# Reading the interface of a minibinder for ribonuclease P protein

The target is the protein component of bacterial ribonuclease P.

Target sequence: MVPKKQQGLSSGERIKSKKDFDELYSSGKILISSDQKIKAIYLIKENSEKAVKIAAVVSKKLGKAVWRNRVKRLIKEAYRLNKREIISSSINAGKNIKLIFSAYALSEKKNKKIGLNEIVPGVLEALSIIKKTL

Starting binder sequence: NEEEYEDGNLEEILEEAKELLEKIEKKEFTIKEAKAALHHAINHSSDEKVRKAINKLLLYIGKIESNPTEGQREEIRKISIKLIKRAIELAEEQ

Predicted complex (target, then binder):
């Protein structure tokens, strides 16, 4: 049975194109949360759509597919629950924000059982830092 | 009508890292290409030391990329080669 795609984010809130990933990897700024669990790569543009788009990327080498998909889902959920302020700030500043969230010092070997409590602080910190640069 | 590209194709990303590495070795790269290669390499590494070293280099690059000196550019090149090669080696040994 193929799981239904239930992300808690609309299609317009997700980064979907190779062009966008390539641009983030070549031109994006990087931050790492103080708890060392979350890395963010982000890019802020003027004269673009007033939107915030995200992706969650977990390296294949950090764990098996089930674990990696769980981490991606937790990152997206942490963002969804905390996205209101960054979206409002993007609109007010007239700026477009694209972010890739990824695991930094996390792996299945070290964090076999991982929950939202391990993910939310790093995601929230990244959003706060990025918001301050608007 | 737009193609969706979520999470990237990890095998395609590894090949892109190898292609960028060749440009870096030949001194035919931009700082943007070095950053992309480093991000691609880290996406294929589980080694904690290599991942930390790559991210430390990416943070350093972020501080100087607007106006790197030739010495800084050469430093970035040499360190990038070492780390990307190591990340590729470790990725291929599994």
């Amino acid at each position: 049975m193929v799981p239904k795609k239930q992300q808690g984010l609309s299609s317009g809130e997700r980064i979907k194109s190779k062009k966008d990933f390539d641009e983030l990897y070549s031109s994006g700024k990087i931050l790492i949360s103080s708890d060392q669990k979350i890395k963010a790569i982000y890019l802020i543009k003027e004269n673009s759509e007033k939107a915030v788009k995200i992706a969650a990327v977990v390296s294949k080498k950090l764990g098996k597919a089930v674990w990696r998909n769980r981490v991606k889902r937790l990152i997206k959920e942490a963002y969804r629950l905390n996205k209101r302020e960054i979206i409002s700030s993007s609109i007010n500043a007239g700026k477009n924000i694209k972010l890739i969230f990824s695991a930094y010092a996390l792996s299945e070997k070290k964090n076999k059982k991982i929950g939202l409590n391990e993910i939310v602080p790093g995601v929230l910190e990244a959003l706060s830092i990025i918001k301050k640069t608007l | 009508n737009e193609e969706e590209y979520e999470d990237g194709n990890l095998e395609e990303i590894l090949e892109e890292a190898k292609e960028l590495l060749e440009k870096i070795e030949k001194k035919e790269f931009t700082i943007k290409e070095a950053k992309a290669a480093l991000h691609h390499a880290i996406n294929h590494s589980s080694d904690e030391k290599v991942r930390k070293a790559i991210n430390k280099l990416l943070l350093y690059i972020g501080k100087i990329e607007s106006n790197p000196t030739e010495g800084q550019r050469e430093e970035i090149r040499k360190i990038s080669i070492k780390l990307i090669k190591r990340a590729i080696e470790l990725a291929e040994e599994q």

Every structure and binding effect described here is computed rather than measured.

## Helix 2 and the surrounding contacts

The starting design is the first incumbent, the best binder so far. Its K35, in helix 2, hydrogen-bonds to the backbone of target G28. After K35F, does it bind more or less avidly?

Prediction: Far less avidly, it seems. No reliable bound arrangement emerges. A rigid aromatic ring may fit poorly against this polar stretch of backbone.

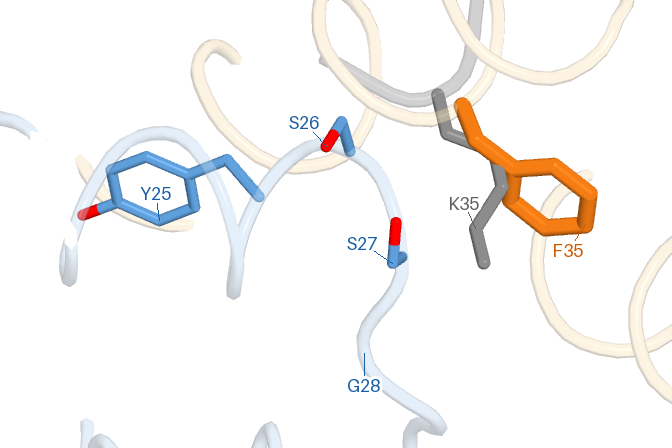
K35F overlaid on the incumbent's pose near target Y25, S26, S27 and G28, with the old side chain gray, the new one orange and target residues blue. Each close-up shows one of several predicted models, with close polar atoms joined by dashes; the discussion ignores those that don't recur across predictions.

Binder N43, also in helix 2, hydrogen-bonds to target Y25 and, through its backbone, to target S59. Is it true that N43H would impair recognition?

Prediction: Not true; recognition stays steady. Histidine preserves both bonds, which may explain the tolerance. A tie leaves the incumbent in place.

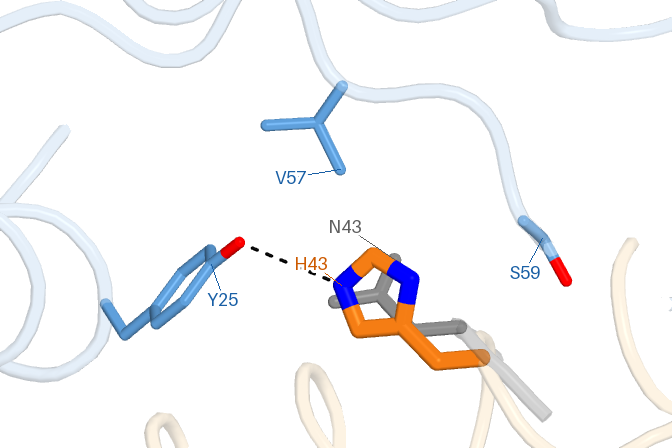
N43H beside target Y25, V57 and S59.

Binder E16, in helix 1, forms a salt bridge with target K18 but lies near the like-charged target D22. Does E16Q compromise binding when paired with K35I, at the contact with target G28?

Prediction: Yes, severely. The variant cannot be placed with confidence. Branched, nonpolar isoleucine may suit position 35 poorly, though E16Q could share the blame.

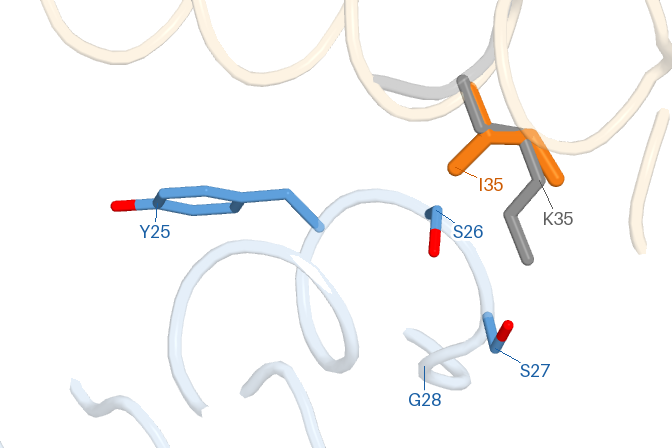
K35I overlaid on the incumbent's pose near target Y25 through G28.

In the binder's N-terminal loop, Y5 rests against target K16, S17, K18 and F21. In helix 4, the backbone of A91 hydrogen-bonds to target K61. Do Y5E and A91G leave the target more firmly bound?

Prediction: No, about as firmly, so neither is kept. Binder E5 has no lasting contact, G91 retains the backbone bond, and D7 gains a salt bridge to target R68. The tyrosine appears dispensable.

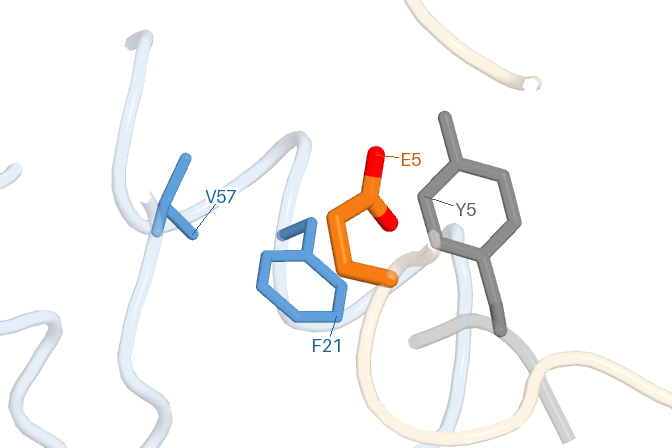
Y5E near target F21 and V57, with the old binder overlaid on the new pose.

Binder S45, in the loop after helix 2, grazes target S59 and K61, while L59 in helix 3 leans on target I30. With S45T and L59P, would the complex be more or less stable?

Prediction: Much less stable, with no dependable pose. Proline lacks a backbone amide hydrogen and could distort helix 3, but its effect is not separated from that of S45T.

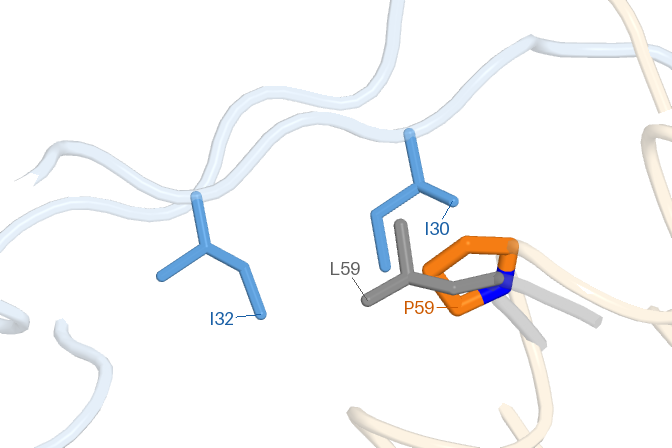
L59P overlaid on the incumbent's pose near target I30 and I32.

Return to binder N43 and its bonds to target Y25 and S59. Does N43F improve or worsen binding?

Prediction: Neither; it looks neutral, and N43 stays. The ring lies against target Y25, V57 and S59, and the backbone bond survives. Packing may compensate for the lost side-chain hydrogen bond.

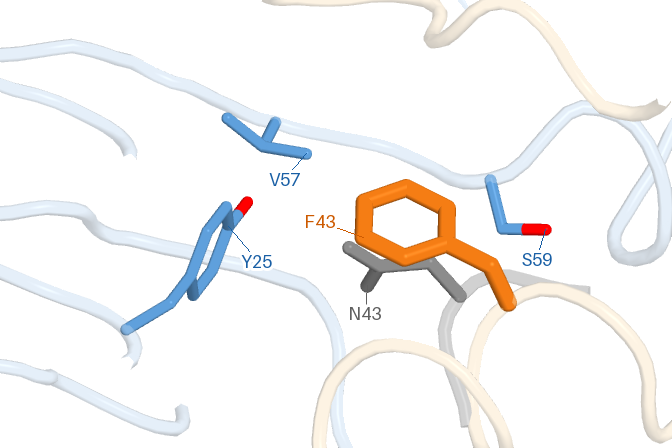
N43F beside target Y25, V57 and S59.

Binder E3, in the N-terminal loop, only brushes target K16. After E3W, together with K35F at the contact with target G28, is binding more or less avid?

Prediction: Far less avid, with no trustworthy pose. K35F alone does the same, so tryptophan evidently offers no rescue.

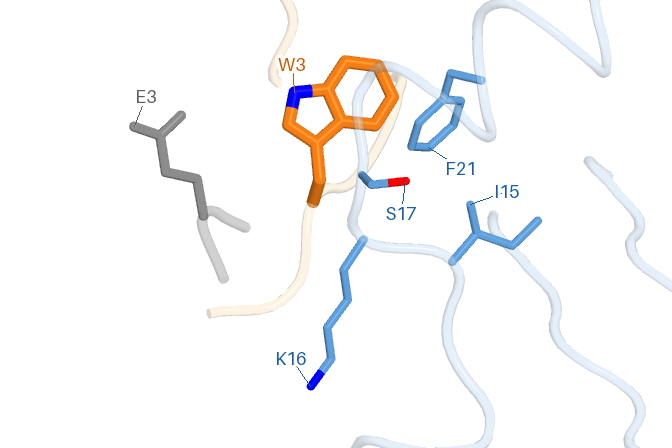
E3W overlaid on the incumbent's pose near target I15, K16, S17 and F21.

## Helix 3 and its neighbors

Binder L59 sits against target I30. Suppose someone claims that L59W would impair recognition. True?

Prediction: True, it would be greatly impaired. No convincing complex forms in the model. Taken with the proline variant, this suggests that the site prefers a medium-sized, helix-friendly aliphatic side chain.

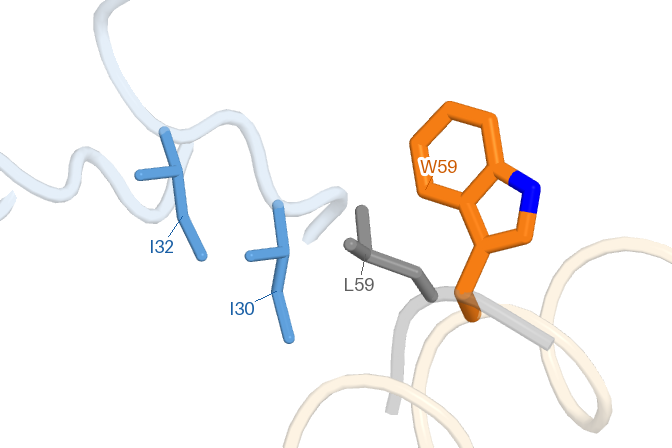
L59W beside target I30 and I32.

Neither E4 in the binder's N-terminal loop nor G62 in helix 3 touches the target consistently. Do E4N and G62Q compromise binding?

Prediction: They don't; they strengthen it greatly, and this variant becomes the incumbent. Binder Q62 lies against target K29 and hydrogen-bonds to the backbone of target I30, while binder N4 finds no steady partner. Glutamine probably matters more, supplying reach and an amide that glycine lacks, though this pair alone cannot prove it.

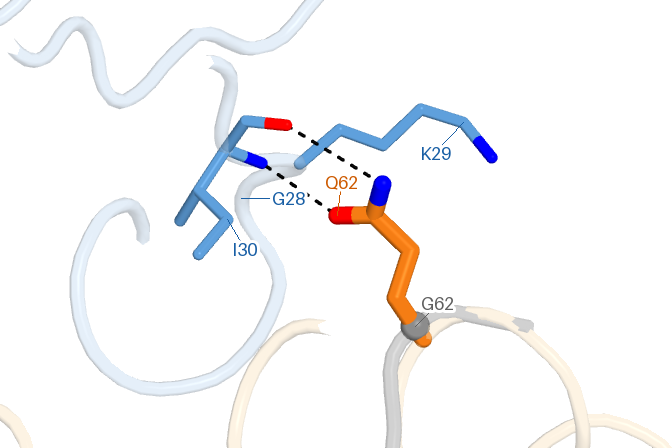
G62Q beside target G28, K29 and I30.

Binder K35 still bonds to the backbone of target G28. Does K35Q hold the target more firmly than the new incumbent does?

Prediction: No, about as firmly, so lysine stays. Glutamine merely skims target Y25, S26 and G28. Neither the charge nor the bond seems essential, and a flexible polar side chain may suffice.

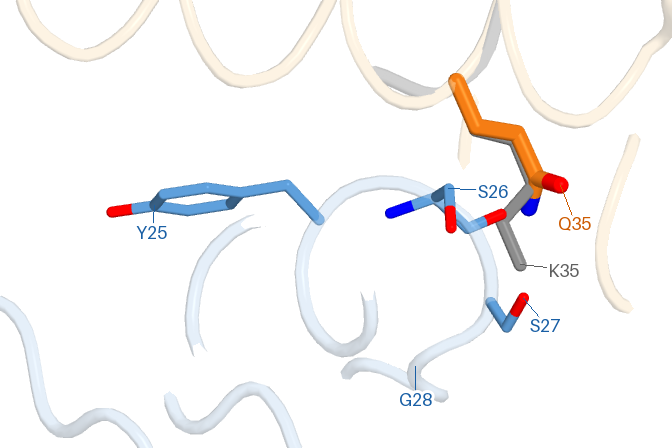
K35Q beside target Y25 through G28.

Binder E48, early in helix 3, forms a salt bridge with target K110. With E48D, would the complex be more or less stable?

Prediction: About equally stable, and the incumbent stands. The shorter aspartate still makes the salt bridge, suggesting some latitude in length.

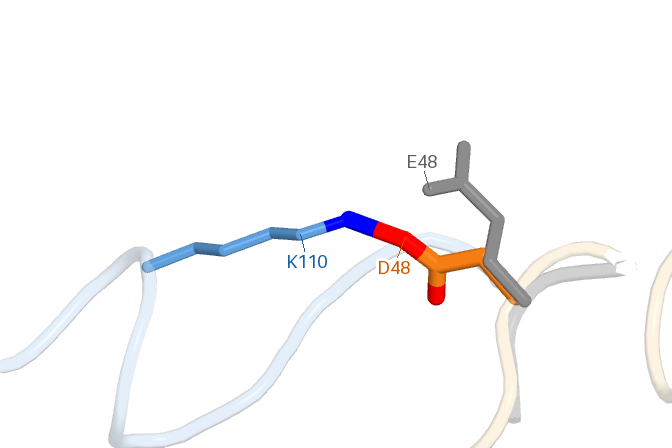
E48D beside target K110.

Binder loop residue D7 forms salt bridges with target R68 and K72. R51, in helix 3, contacts target L62 and hydrogen-bonds to the backbone of target A103 and Y104. Do D7P and R51K improve or worsen binding?

Prediction: They worsen it. Binder P7 meets target F21 and V57 instead, K51 only grazes target L62 and Y104, and E48 loses its bridge to target K110. Proline has no charge and lysine lacks arginine's broad hydrogen-bonding head, so either could be responsible.

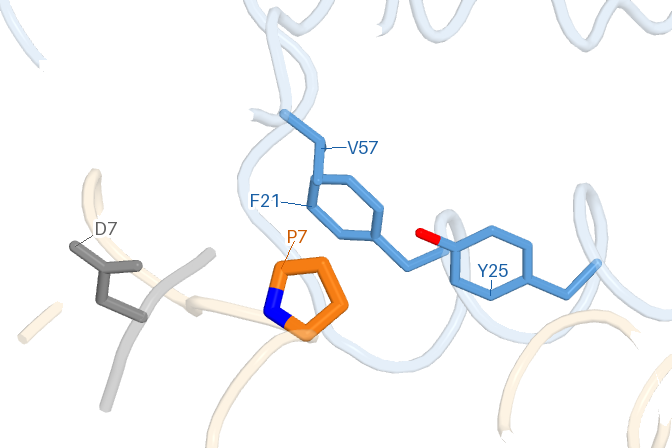
D7P near target F21, Y25 and V57, with the old binder overlaid on the new pose.

## The loops and the edges of the interface

Binder E3 makes only glancing contact with target K16. After E3D, does the binder bind more or less avidly?

Prediction: Apparently neither, and E3 stays. Aspartate lightly touches target K72 instead, as might be expected of a mobile, peripheral position.

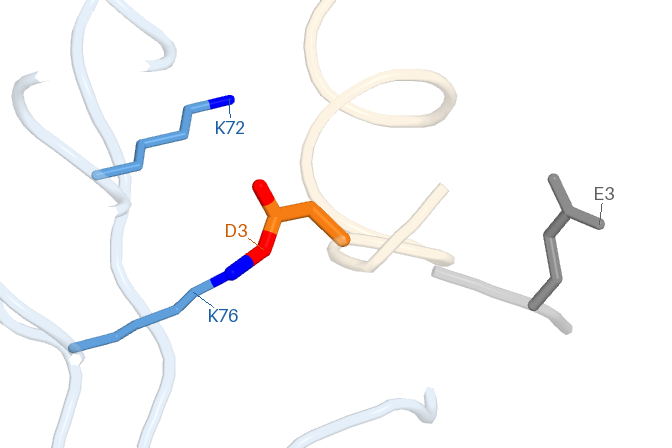
E3D near target K72 and K76, with the old binder overlaid on the new pose.

Binder Y5 now rests on target K18 and F21, and binder K35 bonds to target G28. Is it true that Y5Q with K35Y would impair recognition?

Prediction: True, and badly. Binder Q5 has no stable contact, and Y35 keeps the backbone bond while settling on target S26, which binder K32 no longer contacts. Since an earlier variant tolerates losing Y5, bulk at position 35 is the likelier cause.

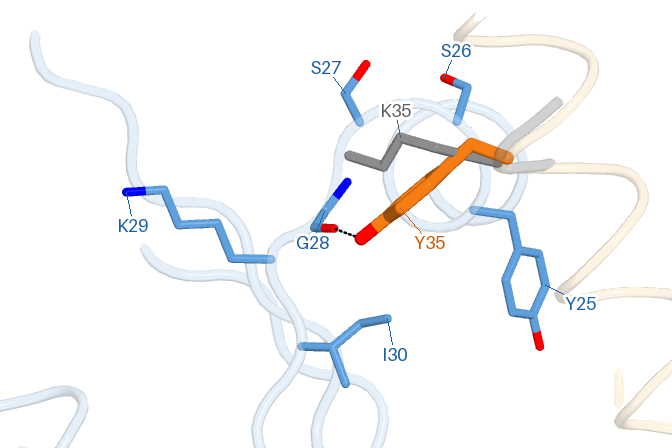
K35Y beside target Y25 through I30.

Binder S46, in the loop between helices 2 and 3, lies against target K61. Does S46G compromise binding?

Prediction: It doesn't; it strengthens it, and the substitution joins the incumbent. Glycine only brushes target K61 and L62, but the backbone of binder S45 gains a hydrogen bond to target S59. Glycine's conformational freedom may let the loop seat better.

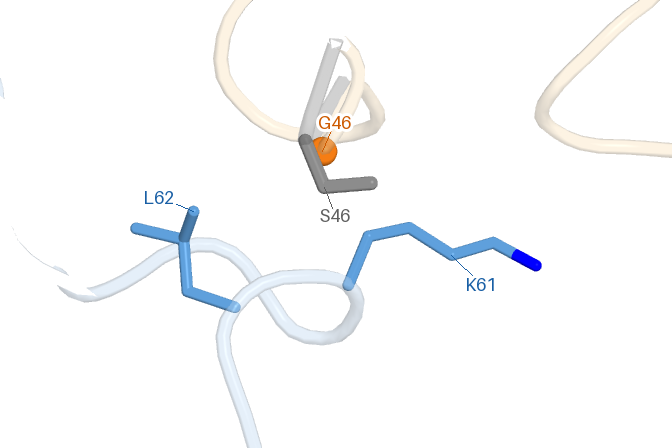
S46G beside target K61 and L62.

Binder H44, at the end of helix 2, scarcely reaches target S59 and K61. Does H44L leave the target more firmly bound?

Prediction: Yes, more firmly, so it too is carried forward. Leucine makes the same faint contacts, which do not explain the gain. Elsewhere, binder E6 now nestles against target A56 and bonds to its backbone, possibly an indirect effect.

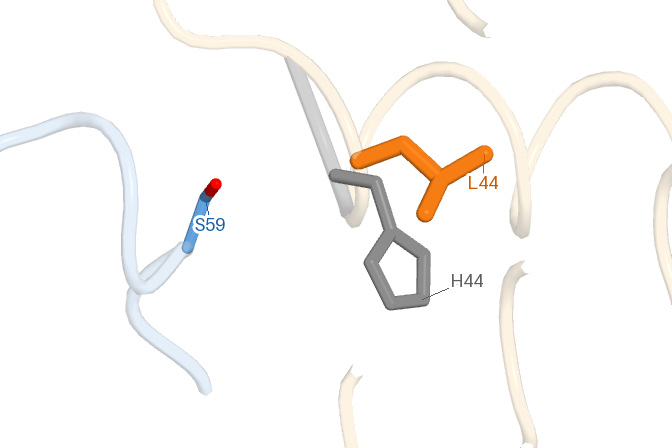
H44L beside target S59.

Binder Q62 contacts target K29 and bonds to the backbone of target I30. With Q62A, would the complex be more or less stable?

Prediction: Much less stable. Alanine makes no lasting contact, and binder S45 loses its bond to target S59. Because binder N4 is still present, this variant isolates the glutamine and supports its role in the earlier gain.

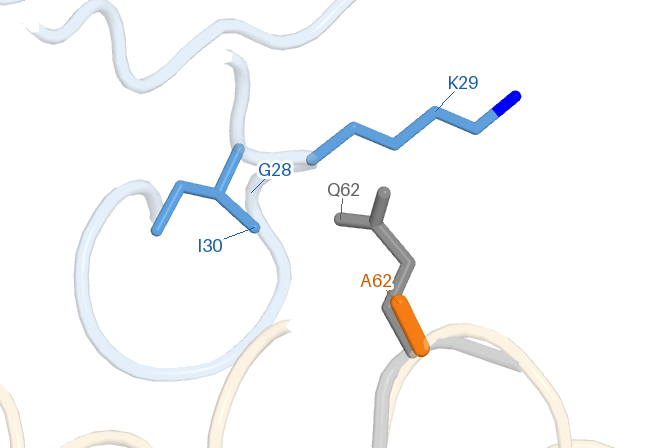
Q62A beside target G28, K29 and I30.

Binder Y5 touches target K18 and F21 and now shares a backbone hydrogen bond with target K16. The backbone of binder A91 bonds to target K61. Do Y5A and A91D improve or worsen binding?

Prediction: Neither; the pair looks neutral and is not kept. Binder A5 still touches target F21, and D91 forms a salt bridge with target K61, but binder A36 and H40 lose their packing against target Y25. Gains and losses may cancel.

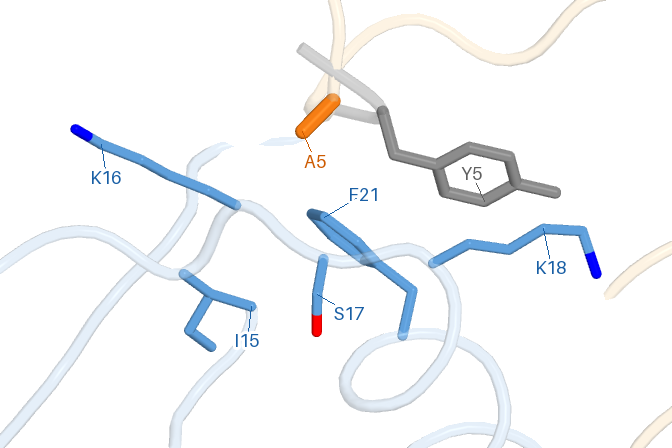
Y5A beside target I15, K16, S17, K18 and F21.

## What the target wants from a binder

The best design carries E4N, H44L, S46G and G62Q, and is predicted to bind far better than the start, with a confidently modelled interface.

Final binder sequence: NEENYEDGNLEEILEEAKELLEKIEKKEFTIKEAKAALHHAINLSGDEKVRKAINKLLLYIQKIESNPTEGQREEIRKISIKLIKRAIELAEEQ

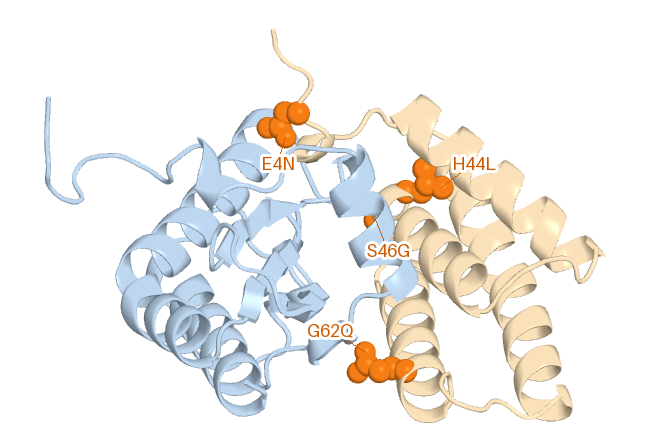
The final complex, with the target pale blue, the binder pale orange and side chains that differ from the start as orange spheres.

The predictions favor a helix 3 that engages the target strand around I30, with glutamine at binder position 62 to reach the backbone and leucine at 59 for packing. At 48, either acidic residue pairs with target K110. Helix 2 gathers binder A36, H39, H40 and N43 around target Y25, and position 43 also accepts histidine or phenylalanine. Position 35 does best with flexible, polar lysine or glutamine. Leucine at 44 and glycine at 46 help despite little direct contact, while binder positions 5 and 91 appear forgiving.

The predictions argue against aromatic or branched hydrophobic residues at binder position 35, tryptophan or probably proline at 59, a very short side chain at 62, and giving up the charged D7 and the hydrogen-bonding R51 together.